# A nanobody interface on an HxlR-type helix-turn-helix protein

An arginine sits on a strand of the target, an HTH hxlR-type domain-containing protein from Bacillota, between a hydrophobic patch and a helix rich in charged residues. Together they form the site covered by a 124-residue nanobody (VHH). All structures and binding effects here are computational predictions, with no experiment behind them.

Target sequence: MNKSLICPRFEKAINIMSQRWTGLIIYQLLSGPQRFCSIETSIGISGRLLSERLKSLENEGIVKREVFSETPVRIEYSLTEKGRSLEPFMKALEKWSQAWLEPESLPEK

Starting nanobody: QVQLVESGGGLVQPGGSLRLSCVASGFTFSDFGVSYAGWFRQAPGKEREGLSLIDPNRGDVTSYSDSVKGRFTISRDNAKNTVYLQMNSLKPEDTAVYYCVAVFLGGGEDTNYWGQGTQVTVSS

The predicted pose of the binder on its target:
């Protein structure tokens, strides 16, 4: 079986980050814990897709789900320590985009 | 329609045991959008108390309320579309209406669905 010359751990990280919406979800959660509907509304992702992405990020140990046994029951999503450790990467990507990419210069929205 | 029906309540002496069941209809607990299911109770004159929740797909169980920890156990059987509460070493202070809840993803109050409740009475 042919093996890539790229480090397997780095390849896995790229695969995680290349999933559609994953970067935006992590970026949104840098602001702190949020409810599902807050994330959904803020980034414009469908509820079903957001649910799938959040479950994937939980399985990777990047996002955690906290339940508060109030009436009604409340659920919040936040970054784990592992997920929060991506903040320097996300900020560097943000800075890079501001320096090198133009806003959509065509009619938008 | 989403519906939850509790059963297994009744009158029991102190030290006894009961097993509550919550059967879902209109959805399955293992459905993609169900985050948690579980049990609350409300004693006369008191606020509704969360006992424990279980993620039906992963089997993760939240911490139990201190008042029931070690005596009550939550479980699920997805094949029967049922969530259970095993209650052992029952005390008079466990007397309450016990409610099943299902918590869906989405947001707002319409993500919580509650059963009608089942009465548990612990007395000599």
């Amino acid at each position: 079986m042919n093996k890539s010359l790229i480090c397997p751990r780095f390849e896995k990280a790229i695969n995680i980050m290349s999933q559609r919406w994953t970067g935006l979800i992590i970026y949104q959660l840098l602001s702190g814990p949020q409810r599902f509907c807050s994330i959904e509304t803020s980034i414009g992702i469908s509820g079903r897709l957001l649910s799938e992405r959040l479950k994937s990020l939980e399985n990777e140990g990047i996002v955690k789900r906290e339940v508060f046994s109030e009436t009604p029951v409340r659920i919040e999503y936040s970054l784990t320590e592992k997920g929060r450790s991506l903040e320097p990467f996300m900020k560097a990507l943000e800075k890079w985009s501001q320096a090198w990419l133009e806003p959509e210069s065509l009619p938008e929205k | 329609q989403v519906q939850l029906v509790e059963s297994g309540g009744g009158l029991v002496q102190p030290g006894g045991s009961l097993r509550l069941s919550c059967v879902a209809s209109g959805f399955t607990f293992s459905d993609f959008g169900v985050s948690y299911a579980g049990w609350f109770r409300q004693a006369p004159g008191k606020e509704r108390e969360g006992l424990s929740l279980i993620d039906p797909n992963r089997g993760d169980v939240t911490s139990y309320s201190d008042s029931v920890k070690g005596r009550f156990t939550i479980s699920r059987d997805n094949a029967k579309n049922t969530v259970y509460l095993q209650m052992n070493s029952l005390k008079p202070e466990d007397t309450a209406v016990y409610y099943c809840v299902a918590v869906f993803l989405g947001g707002g109050e319409d993500t919580n669905y509650w059963g009608q409740g089942t009465q548990v009475t612990v007395s000599s």

Numbering runs sequentially along each chain, without an antibody scheme, and residues are the binder's unless marked as the target's. At the start, CDR1 and CDR2 meet that arginine, target R65, and the neighboring helix, while CDR3 reaches target F36, P72, V73 and I75.

## The helix face and the strand patch

With F32P/N112S, the binder is predicted to grip the target about as well as the start, which stays in place. Proline keeps the backbone hydrogen bond to target K55 but loses the ring's packing against target R48, S51 and E52. Serine only grazes target V73, whose backbone the asparagine bonds to. The contacts do not explain why these losses are tolerated.

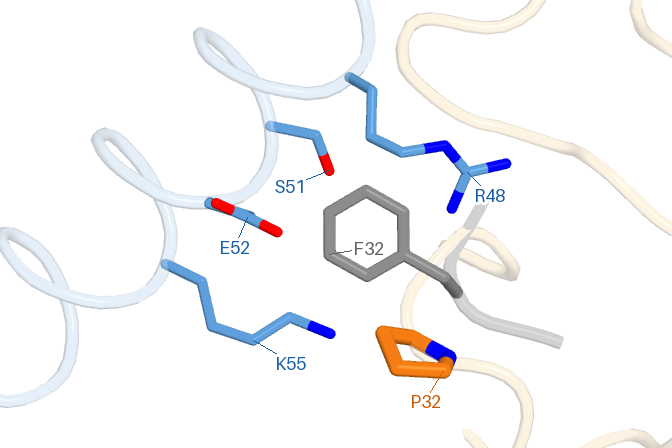
F32P beside target R48, S51, E52 and K55, with the old side chain gray, the new one orange and target residues blue. These views use one predicted model apiece and draw its polar contacts as dashes; some don't hold up in repeat predictions, and the text doesn't count them.

The sequence containing Y36L is predicted to bind more tightly and becomes the best design so far. In CDR1, leucine keeps the tyrosine's contact with target V67 and I75 but leaves target R65, while W114 gains target T71. A smaller aliphatic side chain may fit these nonpolar strand residues more easily in this setting.

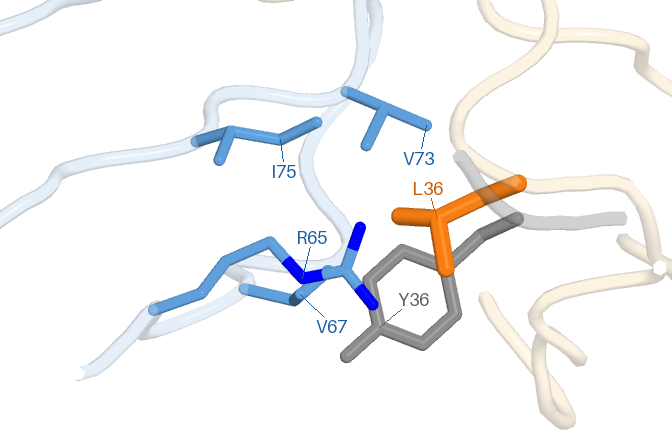
Y36L with target R65, V67, V73 and I75.

The binder bearing T62N/V103L is modelled to engage the target far less tightly than the best design so far. T62 in CDR2 rests on target V67 and V103 in CDR3 on target V73, but the variant cannot be placed reliably. Either site may need a compact, beta-branched residue, though there are no dependable new contacts to check this against.

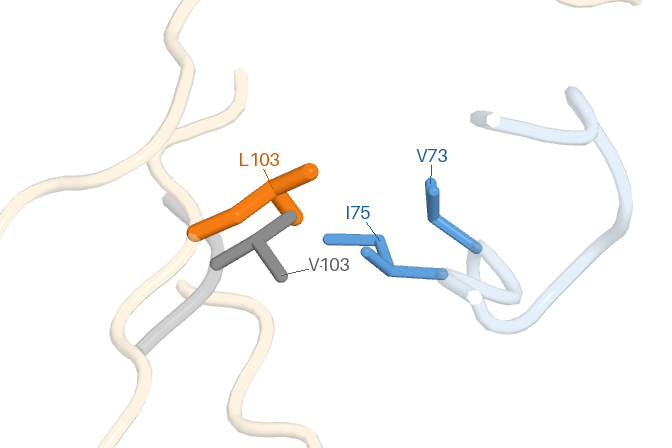
V103L near target V73 and I75.

For G33D/V34D, the prediction is greatly weakened binding. Beforehand, G33 has no stable partner and V34 only brushes target K55; afterward, the binding mode is uncertain. Adjacent carboxylates, or the loss of a flexible glycine, might distort CDR1.

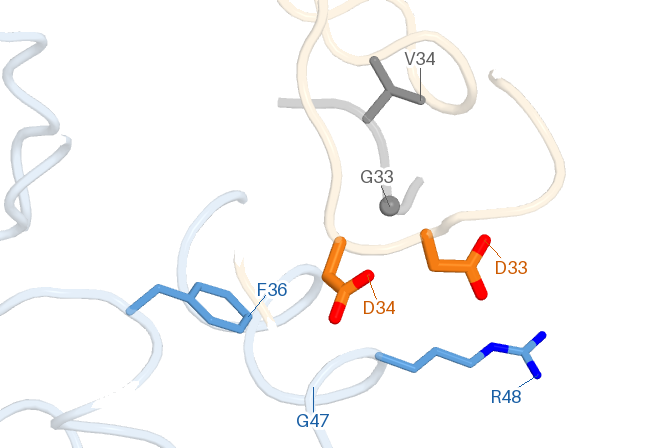
G33D/V34D with target F36, G47 and R48.

Next is F32I, which leaves computed binding about the same and is not kept. The phenylalanine at this stage touches only target R48. Isoleucine also covers target S51, E52 and K55, with a backbone hydrogen bond to that serine, and salt bridges form elsewhere. The added contacts bring no clear predicted benefit.

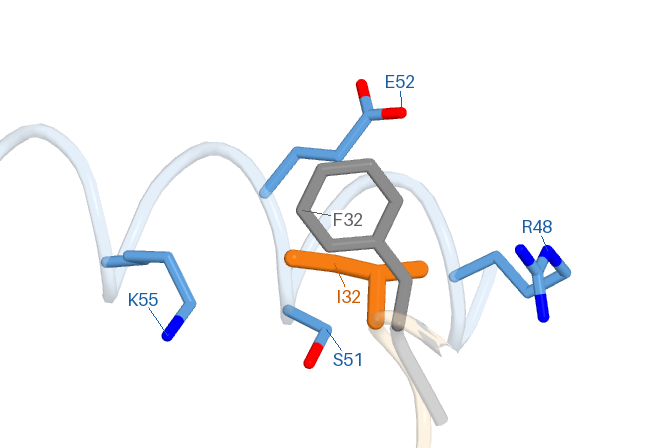
F32I against target R48, S51, E52 and K55.

## Around target F36 and G47

With G33L/L105V, the binder is expected to grip the target better, and both mutations are carried forward. Leucine 33 lies against target G47 and R48, where glycine has no side chain to offer, and valine 105 keeps CDR3 on target F36. D31 gains a salt bridge to target R48, and S35 gains hydrogen bonds to target R65. This variant alone cannot divide the credit.

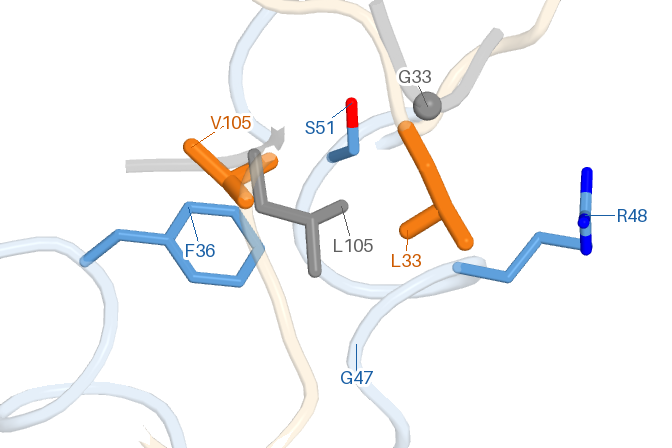
G33L/L105V among target F36, G47, R48 and S51.

The sequence containing V105T binds more loosely in the prediction. Threonine still meets target F36, but D31 and L33 both lose target R48. Since threonine is nearly valine's shape, the likely cost is a hydroxyl where the aromatic neighbor favors a methyl.

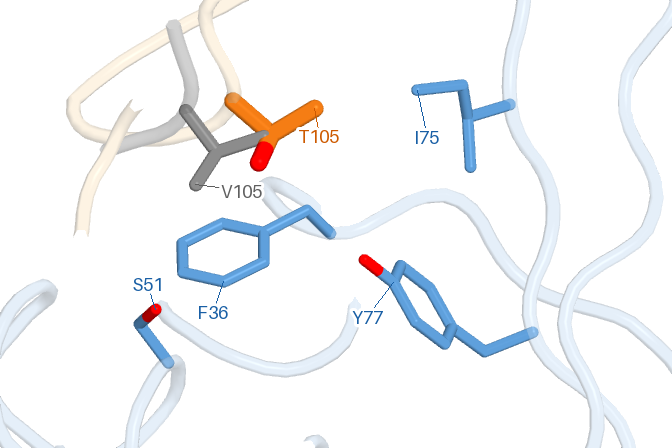
V105T with target F36, S51, I75 and Y77.

The binder bearing V105L, a reversion, is predicted to engage less tightly than the best design so far. Leucine also contacts target F36, but L33 leaves target G47 and S35 loses a hydrogen bond to target R65. The longer side chain may displace CDR1, which suggests that valine contributes in its own right.

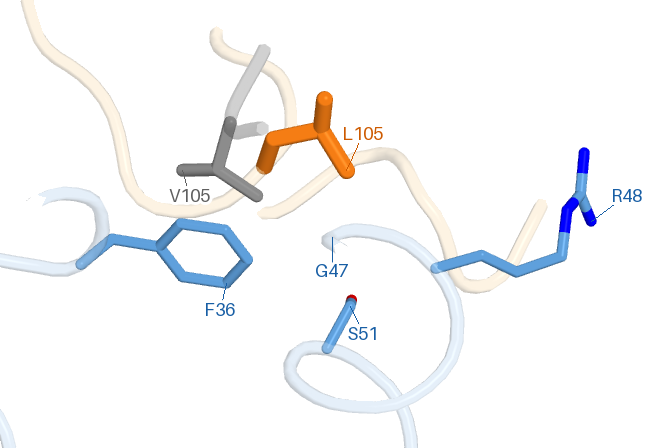
V105L with target F36, G47, R48 and S51.

## The charged helix and the adjoining strand

For D31E/R58Y/G106H, computed binding falls sharply. Glutamate fails to keep the aspartate's salt bridge to target R48. Tyrosine 58 still leans on target K55 but gives up the arginine's salt bridge to target E58 and hydrogen bond to target N59. Histidine 106, like the glycine, only skims the surface. The lost charge pairs are a plausible cause.

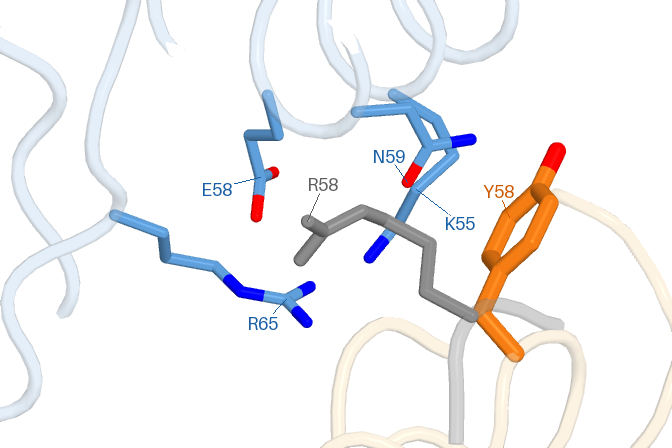
R58Y beside target K55, E58, N59 and R65.

Here D31W is examined alone, and it diminishes predicted binding. Tryptophan finds no lasting contact to replace the salt bridge with target R48, and L33 slips off that arginine too. A short acidic side chain appears better suited to this spot.

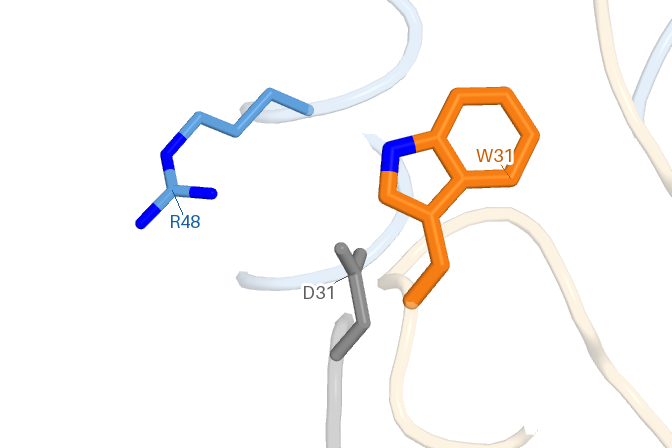
D31W near target R48.

With the reversion L36Y, the modelled grip is worse. Tyrosine regains target R65 alongside target V67 and I75, but L33 loses target R48, F40 loses target E70 and L53 loses target V73. With these neighbors, the ring seems to fit at the expense of packing elsewhere.

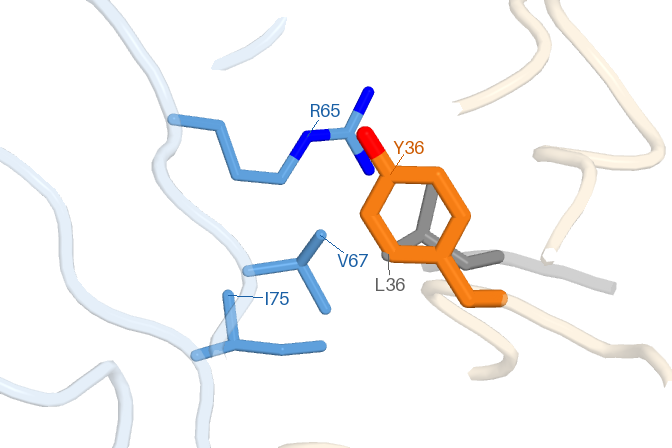
L36Y against target R65, V67 and I75.

The sequence containing F32H/R58E/G106L is predicted to bind far more loosely. Histidine keeps the backbone bond to target S51 but sheds the packing on target E52 and K55. R58E replaces the salt-bridge partner of target E58 with a like charge, which probably repels it. Leucine 106 finds no steady partner, and G107 loses its backbone bond to target E40.

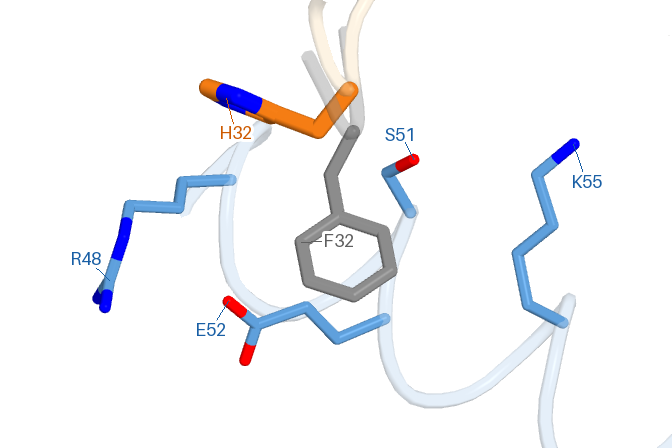
F32H with target R48, S51, E52 and K55.

The binder bearing F32I, now alongside L33 and V105, is computed to engage more tightly and becomes the best design so far. Isoleucine retains the phenylalanine's contacts and adds packing on target R48 and S51. The same mutation is neutral earlier, so its value seems to depend on how the surrounding loops sit.

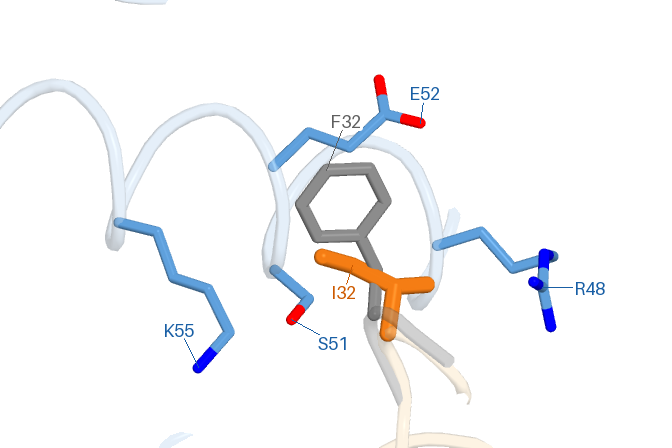
F32I beside target R48, S51, E52 and K55.

For L33F/D110L, the call is much weaker predicted binding. Phenylalanine touches target G47 and R48 just as leucine does, though D31 loses its salt bridge. In CDR3, D110L trades a salt bridge with target R35 for packing on target R74. Either extra bulk or lost charge could be responsible.

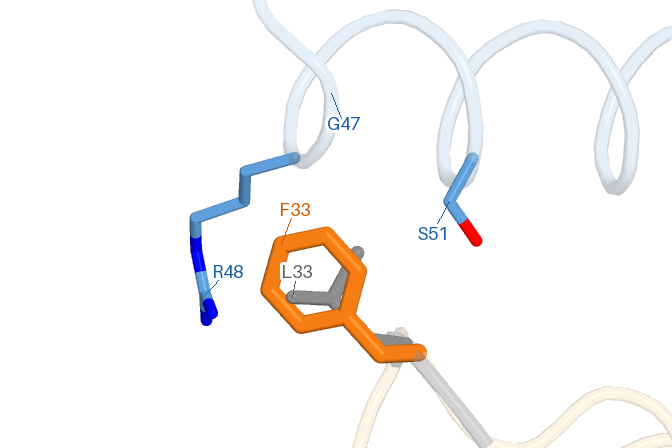
L33F with target G47, R48 and S51.

## Target R65 and its surroundings

The S35K/V105D variant greatly diminishes expected binding. Lysine lies on target I75, abandoning the serine's hydrogen bonds to target R65 and bringing positive charge to its vicinity. Aspartate 105 stays on target F36 and hydrogen-bonds to target S51 and Y77, which may not repay the cost of taking a carboxylate out of water.

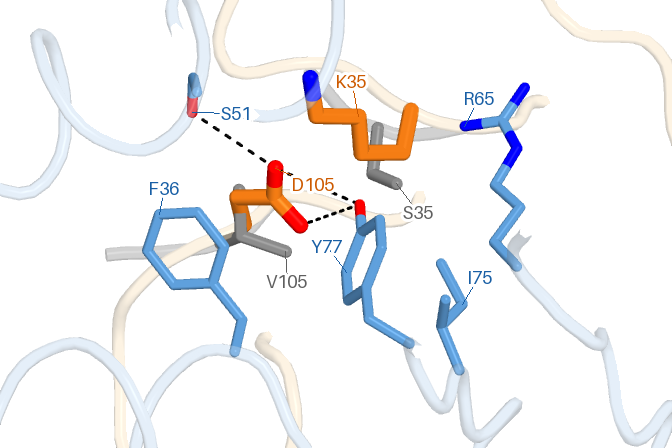
S35K/V105D among target F36, S51, R65, I75 and Y77.

With L53G, the predicted grip is about the same, so leucine stays. Glycine gives up the CDR2 contact with target V73. New hydrogen bonds, from the V34 backbone to target K55 and from S35 to target Y77, may compensate.

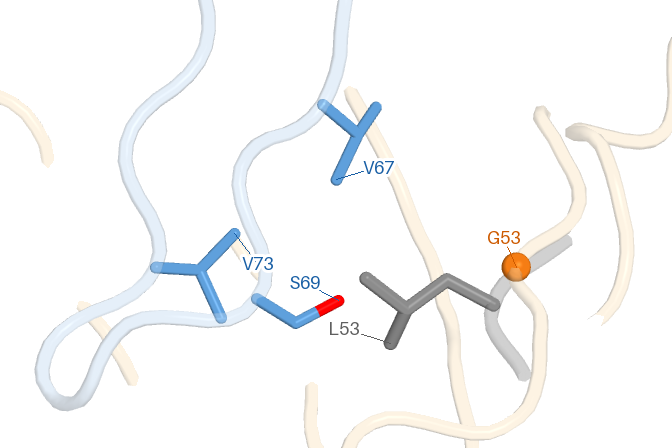
L53G near target V67, S69 and V73.

The sequence containing S35E/L36Y/F104I is predicted to bind more tightly, and all three mutations are kept. Glutamate preserves the backbone bond to target R65, adds a salt bridge to it, lies along target I75 and Y77, and hydrogen-bonds to the latter. Y36 again reaches target R65, while position 104 has no stable contact before or after. Since L36Y alone is unfavorable earlier, the glutamate is a likely source of the gain, but no variant isolates it.

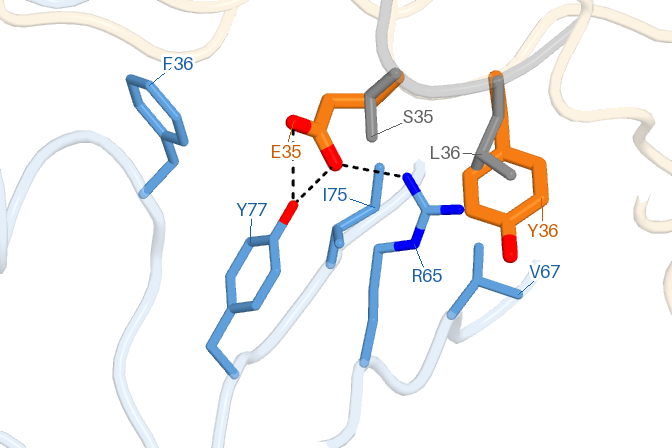
S35E/L36Y with target F36, R65, V67, I75 and Y77.

The binder bearing R58Y/V105L/D110M engages far less tightly in the model than the best design so far. Tyrosine 58 rests on target K55 without the salt bridge to target E58. Methionine 110 moves to target I75, forfeiting the aspartate's hydrogen bonds to the backbone of target F36 and C37. Leucine 105, already unfavorable alone, remains on target F36. Each may contribute.

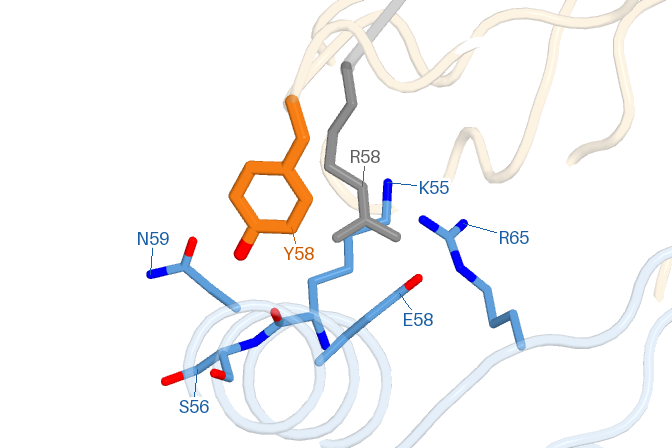
R58Y with target K55, S56, E58, N59 and R65.

For Y36F/D55R/R58Y, predicted binding is weakened. The binder's new phenylalanine exchanges target R65 for target V73. Arginine 55 takes over the salt bridge to target E58, while tyrosine 58 lies along the helix and hydrogen-bonds to target N59. However, a positive charge now crowds target R65 where aspartate pairs with it, which may outweigh those gains.

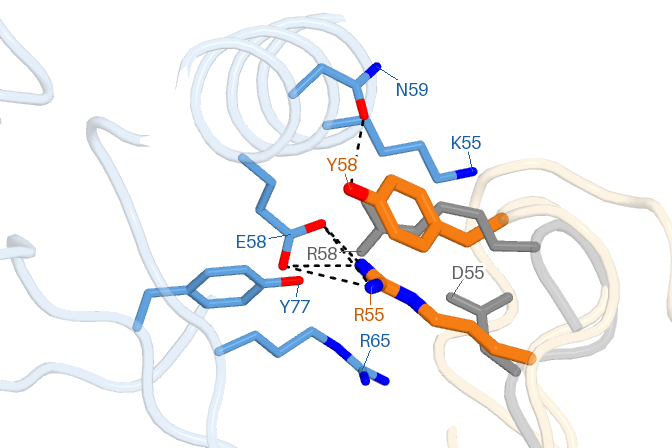
D55R/R58Y with target K55, E58, N59, R65 and Y77.

## The whole interface

The best design overall carries F32I/G33L/S35E/F104I/L105V, with position 36 back at tyrosine. It is predicted to bind far better than the start, and its interface is modelled with confidence.

Final sequence: QVQLVESGGGLVQPGGSLRLSCVASGFTFSDILVEYAGWFRQAPGKEREGLSLIDPNRGDVTSYSDSVKGRFTISRDNAKNTVYLQMNSLKPEDTAVYYCVAVIVGGGEDTNYWGQGTQVTVSS

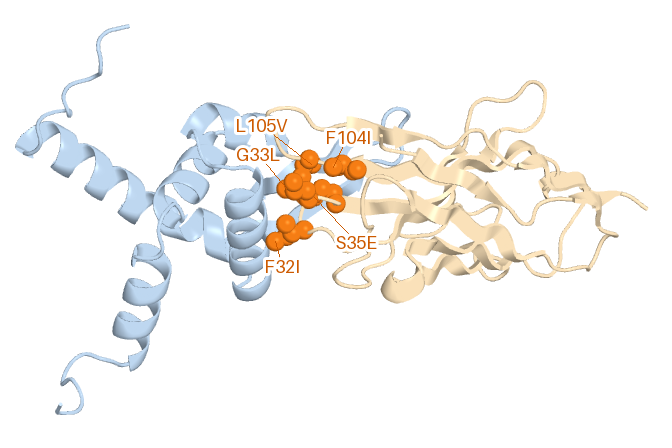
The final complex, with the target pale blue, the binder pale orange and side chains that differ from the start as orange spheres.

The predictions favor aliphatic packing flanked by complementary charges. I32 and L33 cover the target helix, and a small nonpolar V105 suits target F36 better than leucine or threonine does. Y36, F40, T62, V103 and N112 cover the target's strands and the loop between them. Position 36 depends on context: leucine is preferred beside S35, while tyrosine is accommodated in the design with E35.

Around this packing, the models favor acids facing the target's arginines, with D31 at target R48 and E35 and D55 at target R65. They also retain a basic R58 opposite target E58, and D110 against the backbone of target F36 and C37. The evidence for these polar residues comes from combined mutations, except at position 31. With the same caution, the predictions argue against removing those charges, adding positive charge near target R65, or placing aspartates at positions 33, 34 and 105.